The target was beta-hydroxyacyl-ACP dehydratase from Actinomycetes.

Target sequence: MLGDRVDRAGGVCDGQAALPGGPRVIEVHGVRQRLPHRFPMLLVDRVLELVPDERLVAVKAITCNEPWYQNLAEDAGLEEYAYPQTLLVESWGQAAGLLAVSGTQQAMSADQVMLAGAMSGVAFHRAALPGDVLEHHVRLYRALSDTVIFDGHTTIDGEPAVTFTRMVMAFRPGDRLRPPAGRSARTARIP

Starting minibinder sequence: MSEEELIELVDVVEEGIERAIKVAEKRGVELDEKLVSIISFVAELYVRMRAKGFDVKEHRKEFRKLLRLHDLGDDETIDEILDEI

Co-folded model of the target and the binder:
């Protein structure tokens, strides 16, 4: 498979291992292997740069075919096409999740889930519209045993769109989110 | 906001998520990892915005639409989830 048309050897599928894996690039199928999100909530298209345990750059193109734009009035103005602030934050958070699961400093088992815990300093600087590409920049600020803290921002055309002073993400046992009596999950997670 | 305060808010968010999950289960929503992720994200933003004194009523419509787009249930289920967070 890997030696076919994605090979830069002029379309010749000779099986040479000259597959030019862009360093630190994760294409959409790799994103799907690392995040559980699926249509219509998978909001990262690809990773452009990954430095494990340090930083990540990822992108999400905004199109007029986003599910959020269902049922817009025929005479909707441009401002009604603004991508919602909640999804801007979610898209960035998914990029942070990719950095979190790509590190070697955090133990994450198959029985754990990542919870987006808390954010501070979220500021919105401009609207995002169809035709824009969100470029998410995520840095690992601190890793604790079951908690990671990030900061970063999102740009559009190189200009700030959203900034994040801190985001805390926690790993928790997945079975704590099942419907037993639910008591005391707090005490089990306190570091 | 301090780092410690943010970490403590994780507990508040997880409690909100647990309450929301119980509502969803009571209403017959089948939860998977995708839906738990969506609920946890909504819960974090909702709790954060309330704690900062932002007008969450202005964003409740956005959160409701988000949950509806992900087929979390009818309007009554969605509103009950948002009320529990």
């Amino acid at each position: 498979m890997l030696g076919d048309r994605v090979d830069r050897a002029g379309g010749v599928c000779d099986g040479q291992a000259a597959l030019p894996g862009g360093p630190r690039v994760i294409e959409v199928h790799g994103v799907r292997q690392r995040l559980p999100h699926r249509f219509p909530m998978l909001l990262v298209d690809r990773v452009l740069e990954l430095v494990p345990d340090e930083r990540l750059v990822a992108v999400k193109a905004i199109t007029c075919n986003e599910p959020w734009y269902q049922n817009l009035a025929e005479d909707a103005g441009l401002e009604e096409y603004a991508y919602p602030q909640t999804l801007l934050v979610e898209s960035w958070g998914q990029a942070a999740g990719l950095l979190a699961v790509s590190g070697t400093q955090q133990a994450m088992s198959a029985d754990q889930v990542m919870l987006a815990g808390a954010m501070s300093g979220v500021a919105f600087h401009r609207a995002a519209l169809p035709g824009d590409v969100l470029e998410h920049h995520v840095r690992l600020y601190r890793a604790l045993s079951d908690t990671v803290i990030f900061d970063g921002h999102t740009t559009i055309d190189g200009e700030p769109a959203v900034t994040f002073t801190r985001m805390v993400m926690a790993f928790r046992p997945g079975d704590r989110l099942r419907p037993p009596a639910g008591r005391s999950a707090r005490t089990a997670r306190i570091p | 906001m301090s780092e410690e305060e943010l970490i403590e808010l994780v507990d508040v968010v997880e409690e909100g998520i647990e309450r929301a999950i119980k509502v969803a289960e009571k209403r017959g929503v089948e939860l998977d990892e995708k839906l738990v992720s969506i609920i946890s994200f909504v819960a974090e933003l909702y709790v954060r915005m309330r704690a900062k004194g932002f007008d969450v009523k202005e964003h409740r419509k956005e959160f409701r639409k988000l949950l509806r787009l992900h087929d979390l249930g009818d309007d009554e289920t969605i509103d009950e989830i948002l009320d529990e967070i």

All structures and binding effects described here were predicted by a model, and none was measured in an experiment.

The first mutant carried I7L, in the binder's first helix, where Ile7 only grazed target Leu144. With I7L, the binder ended up with weaker predicted binding than the starting design. The model could not place the mutant reliably on the target. Both side chains are hydrophobic and equal in size, so shape may have mattered, but the contacts did not explain the loss.

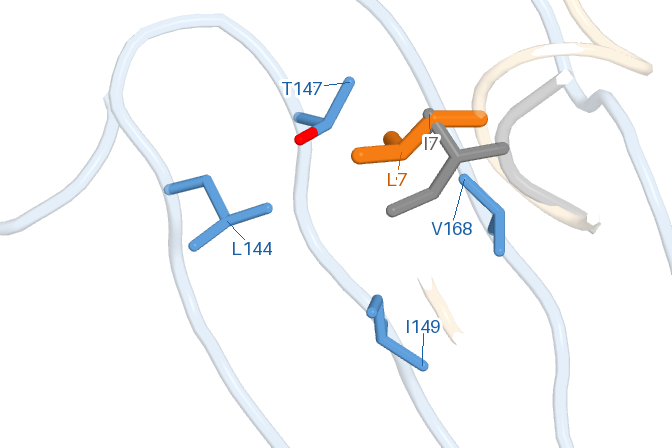
I7L near target Leu144, Thr147 and Ile149, with the old side chain in gray, the new one in orange and target residues in blue. The close-ups each come from a single predicted structure, whose polar contacts are dashed; the text goes by what most predictions agree on, which may be fewer bonds.

F54L changed a binder loop residue that had no stable contact with the target. The substitution appeared inconsequential for predicted binding. The binder shifted, and its Leu54 brushed target Phe124, probably too lightly to help. The starting design was kept.

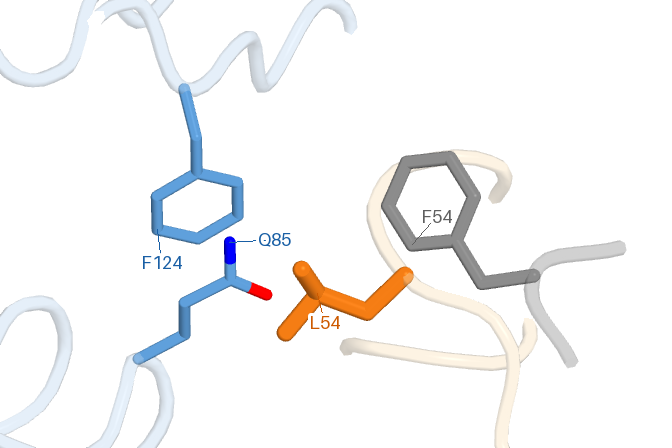
F54L near target Gln85 and Phe124, with the old binder superimposed on the new pose.

E3W/L6H altered the beginning of the first helix. Binder Glu3 had formed a salt bridge with target Arg142 and rested against Ile149, while binder Leu6 lay on target Ala118, Met119, Ser120 and Val168. In this model, the pair appeared to leave the binder worse at binding the target. No reliable placement emerged. Either losing the charge pair or putting a polar histidine on a largely nonpolar patch could have been responsible.

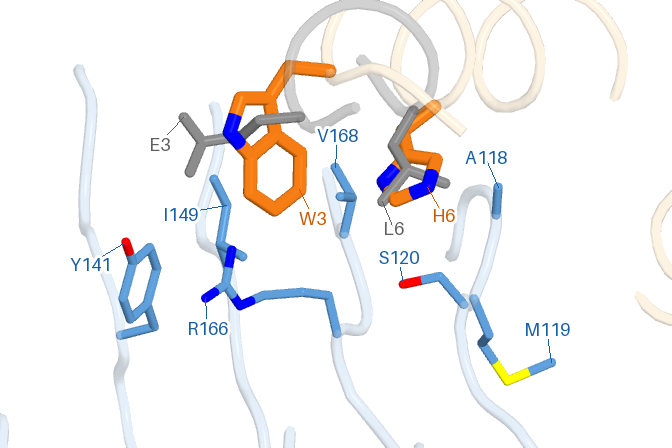
E3W/L6H with target residues including Ala118, Met119, Ile149 and Val168.

D11P/K34Q replaced binder Asp11, which lightly touched target Arg172, and Lys34 in the binder's second helix, which skimmed target Arg38 and Phe39. The two substitutions were predicted to leave binding much as it was. Pro11 made no lasting contact, but Gln34 lay against target Arg38 and hydrogen-bonded to the Phe39 backbone, and binder Ile7 reached target Ile149. These gains may have offset the usual cost of proline in a helix. Neither substitution was kept.

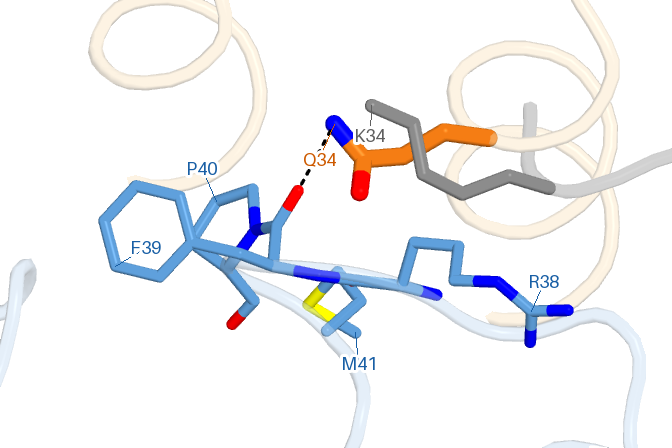
K34Q beside target Arg38, Phe39, Pro40 and Met41.

E14L/E15V removed two negative charges from the first helix. Binder Glu14 had leaned on target Leu115 and Arg172 and formed a salt bridge with the arginine, whereas binder Glu15 had no regular partner. The binder ended up with far weaker predicted binding. It had no dependable position on the target. The lost salt bridge was the likeliest cause, although valine also suits helices poorly and neither substitution was tested alone.

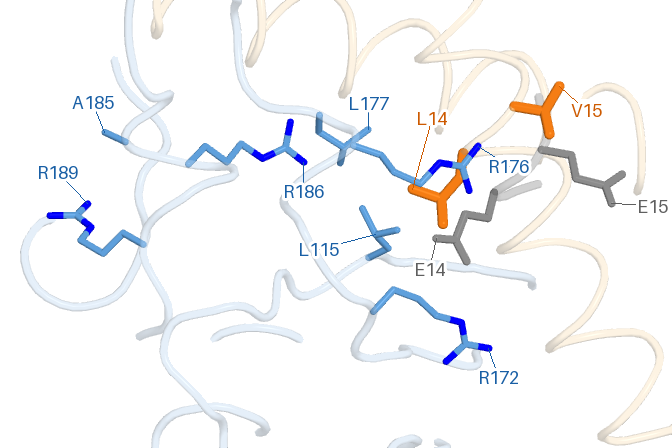
E14L/E15V with target residues including Leu115, Arg172 and Arg176.

D11H returned to binder Asp11, at the fringe of target Arg172. This substitution appeared detrimental to predicted binding. The mutant could not be placed with confidence. A negative charge may have been useful near the arginine, though the earlier proline mutant had tolerated its loss in the company of K34Q.

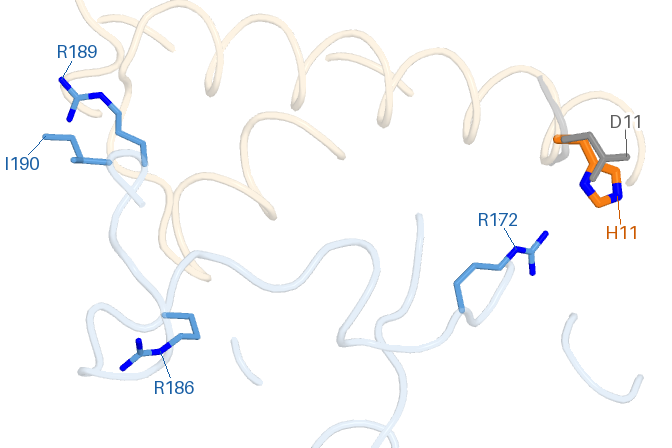
D11H near target Arg172, Arg186, Arg189 and Ile190.

D11E/E25V lengthened the same acidic side chain and replaced Glu25, a first-helix binder residue with no consistent target contact. In the model, the pair left the binder worse at binding. The bound arrangement was again uncertain. Because position 11 kept its charge, either side-chain length or the new valine may have been at fault.

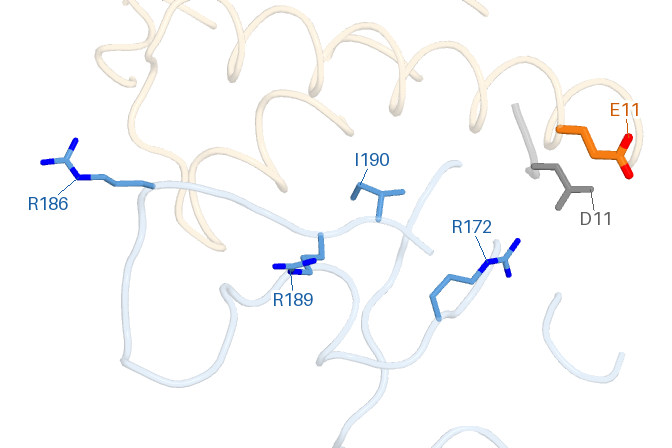
D11E near target Arg172, Arg186, Arg189 and Ile190.

E44L put a hydrophobic residue in the second helix, where binder Glu44 had rested on target Ala116. This substitution was predicted to leave binding essentially unchanged. The binder moved, and Leu44 only brushed target Ala116 and Gly117, which suggested that it found little nonpolar surface to bury. The starting sequence remained the best design so far.

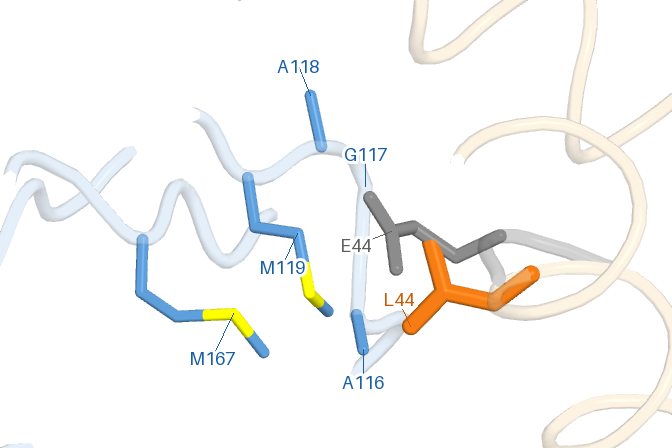
E44L beside target Ala116, Gly117, Met119 and Met167.

S40I/K52D changed two second-helix residues, Ser40 and Lys52, neither of which had held a contact with the target. Here the binder ended up binding better in the prediction. It settled into a shifted position, with Ile40 grazing target Leu115 and Asp52 skirting the target stretch from Met119 to Val122. Binder Phe54 now met target Phe124. That aromatic contact may have contributed, but the credit could not be divided between the substitutions. Both were carried forward in the best design so far.

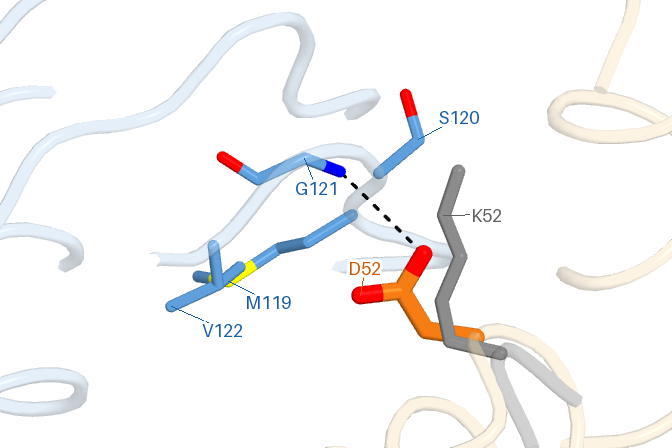
K52D beside target Met119 to Val122, with the old binder superimposed on the new pose.

E44W was made on this new background, where binder Glu44 touched target Leu115 and Ala116, hydrogen-bonded to the Ala116 backbone and sat near the like charge of target Glu90. The substitution appeared to matter little for computed binding. Trp44 contacted target Val89, Ala116, Met119 and Met167, but the binder shifted, separating its Ile17 from target Leu177 and its Arg48 from target Gly117. Local gains seemed to be cancelled elsewhere, and Glu44 stayed.

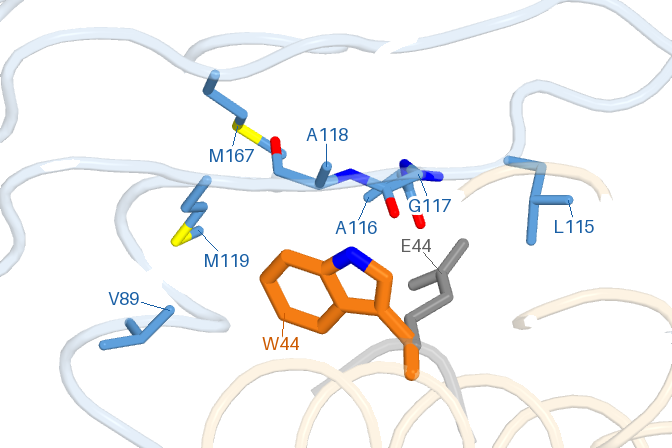
E44W among target Val89, Ala116, Met119 and Met167.

L6P replaced the first-helix leucine that lay against target Ala118 and Val168. In this model, it appeared to make the binder poorer at binding the target. Pro6 retained only the Val168 contact, and binder Glu3 came away from target Ile149, although binder Leu9 gained target Gly117. Proline has a shorter reach and no backbone NH for helical hydrogen bonding, and both probably counted against it.

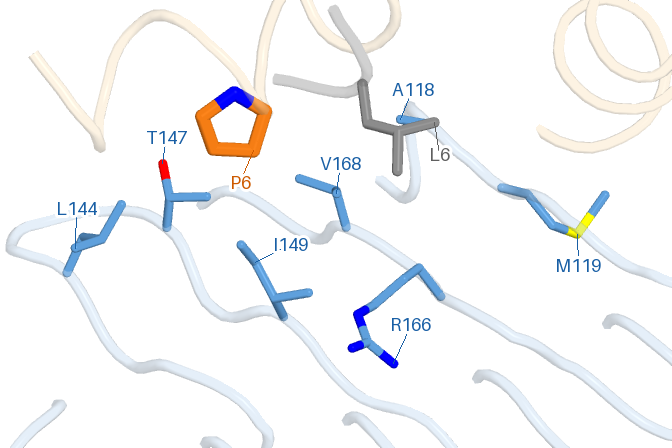
L6P with target residues including Ala118, Ile149 and Val168.

F41L trimmed a second-helix side chain that had contacted target Met41, Leu87 and Glu90. The substitution was expected to leave binding about where it stood. Leu41 kept Met41 and Glu90 but lost Leu87. Binder Leu45 gained target Glu90 and binder Asp52 engaged target Val122, while binder Val10 lost target Gly117. The exchanges apparently balanced, and the mutant was set aside.

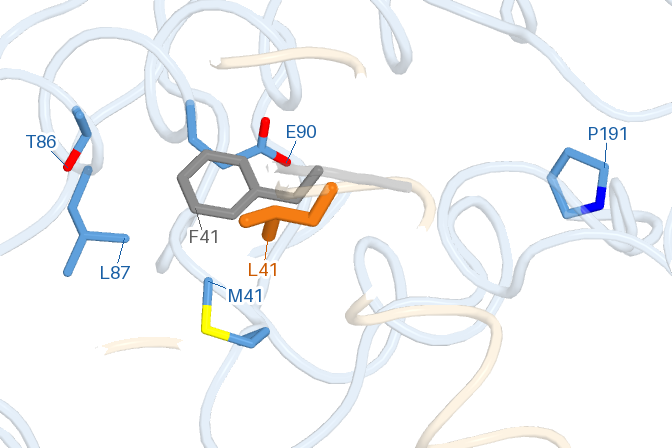
F41L near target Met41, Thr86, Leu87 and Glu90.

S37T/E62Q combined a change at second-helix Ser37, which had no lasting target contact, with one in the binder's third helix. There, Glu62 had nestled against target Trp68, Pro84 and Thr86 and hydrogen-bonded to the threonine. The binder ended up binding about as well as before in the model. Thr37 stayed unengaged, while Gln62 preserved the contacts and added a hydrogen bond to the backbone of target Gln85. Hydrogen bonding thus seemed more relevant here than charge. The pair was not adopted.

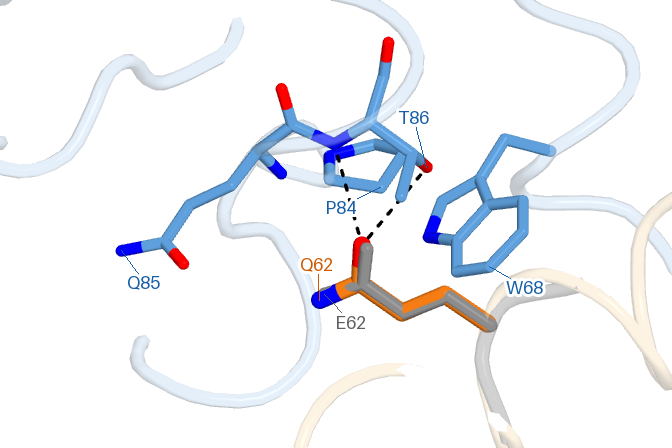
E62Q against target Trp68, Pro84, Gln85 and Thr86.

E18Y replaced a first-helix glutamate that lay along target Arg176 and formed a salt bridge with it. The substitution appeared neutral for predicted binding and was not retained. Tyr18 still lay against the arginine, and binder Glu15 gained a salt bridge to it as binder Glu14 lost one. Neighboring acidic residues could apparently stand in for one another.

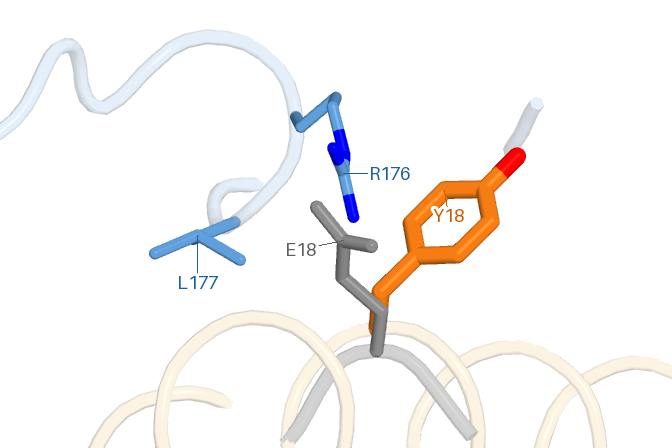
E18Y beside target Arg176 and Leu177.

I21M altered the next turn of that helix, where binder Ile21 touched target Leu177. In this model, it left the binder no better or worse at binding. Met21 made the same contact, suggesting that either hydrophobic side chain would serve. The S40I/K52D mutant remained the best design so far.

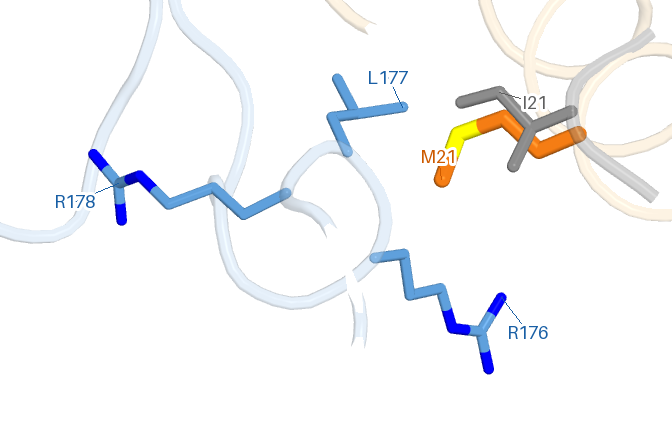
I21M near target Arg176, Leu177 and Arg178.

R48G removed a long side chain from the second helix. Binder Arg48 had hydrogen-bonded to the backbone of target Ala116 and stretched across Gly117, Ala118 and Met119. This substitution was predicted to strengthen binding greatly. Gly48 formed a hydrogen bond from its own backbone to that of target Gly117, binder Met49 reached target Phe124, and binder Asp52 bonded to the backbone of target Val122, although binder Val10 lost target Gly117. Removing the bulk probably let the helix sit closer to the target loop. R48G joined the best design so far.

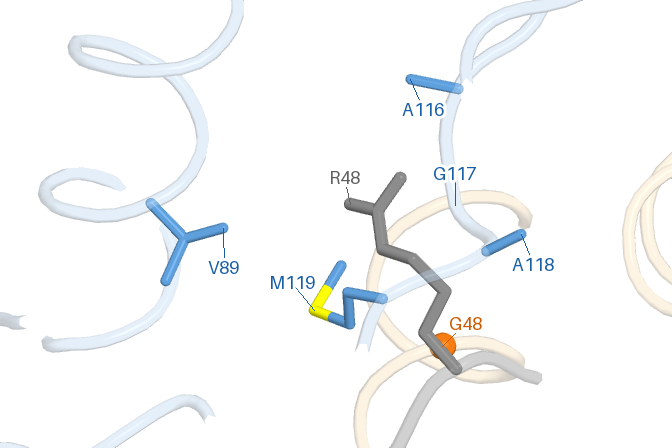
R48G beside target Val89 and the loop from Ala116 to Met119.

F41I revisited binder Phe41, still in contact with target Met41, Leu87 and Glu90. With this substitution, the binder ended up with stronger predicted binding, and it was carried forward. Ile41 retained Met41 and Glu90, and binder Leu45 gained target Glu90. Leucine had produced these same contacts without benefit, so they did not explain the gain. Isoleucine's branching or the presence of Gly48 may have made the difference.

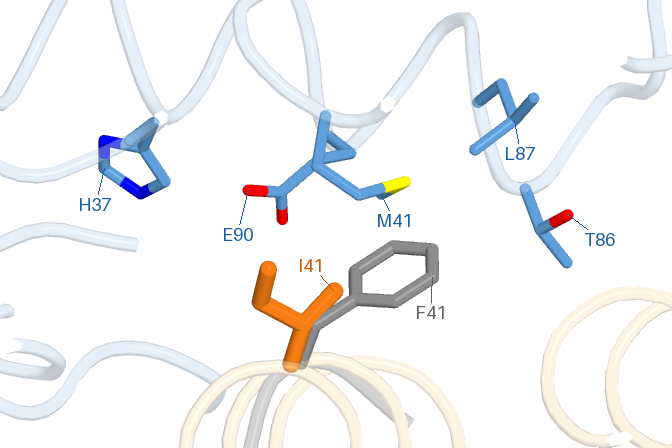
F41I among target His37, Met41, Thr86, Leu87 and Glu90.

E18A/D52K replaced binder Glu18, which was paired with target Arg176, and binder Asp52, which touched target Ser120 and hydrogen-bonded to the backbone of Gly121 and Val122. The combination appeared severely detrimental to predicted binding. Ala18 scarcely reached the arginine, and Lys52 found no stable partner. The binder's Gly48 lost its bond to target Gly117 and its Met49 left target Phe124, though its Val10 gained target Gly117 and Arg172. Lysine's side chain cannot accept hydrogen bonds as aspartate's does, and E18Y had been tolerated, so D52K was the likelier cause, though it was not tested alone.

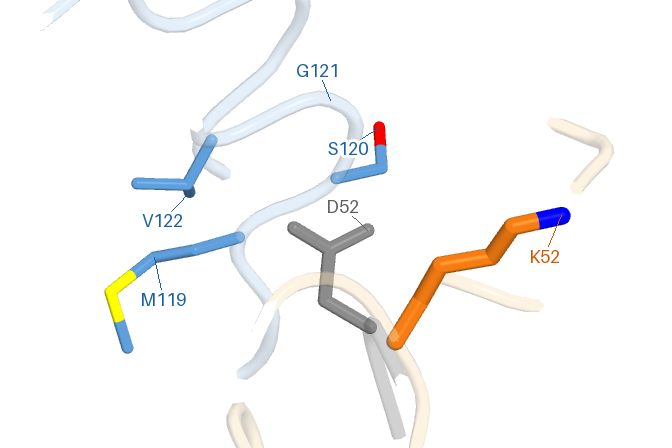
D52K beside target Met119, Ser120, Gly121 and Val122.

The best design overall carried S40I/F41I/R48G/K52D. It was predicted to bind far better than the starting design, and its interface was modelled with confidence.

Final sequence: MSEEELIELVDVVEEGIERAIKVAEKRGVELDEKLVSIIIIVAELYVGMRADGFDVKEHRKEFRKLLRLHDLGDDETIDEILDEI

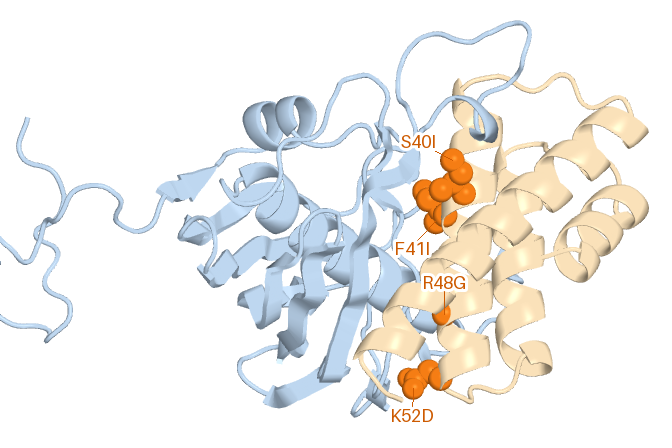
The whole final complex, with the target in pale blue, the binder in pale orange and side chains that differ from the start as orange spheres.

Taken together, the predictions favored a binder whose second helix fitted closely against the target from Ala116 to Phe124. That meant glycine at binder position 48, an aspartate at 52 to accept backbone hydrogen bonds, and the binder's hydrophobic Met49 and Phe54 against target Phe124. Isoleucine was favored at binder position 41, beside target Met41, while the separate value of binder Ile40 remained unknown.

On the first helix, the predictions favored keeping hydrophobic Leu6 and Ile7, with acidic Glu3, Asp11 and Glu14 facing target Arg142 and Arg172. The third helix covered target Trp68 and Thr86, where either glutamate or glutamine served at binder position 62. Binder positions 18, 21 and 44 tolerated some variation without predicted gain. The changes to avoid were proline at position 6, stripping the acidic residues that faced target Arg172, a bulky arginine at 48 and, probably, a positive charge at 52.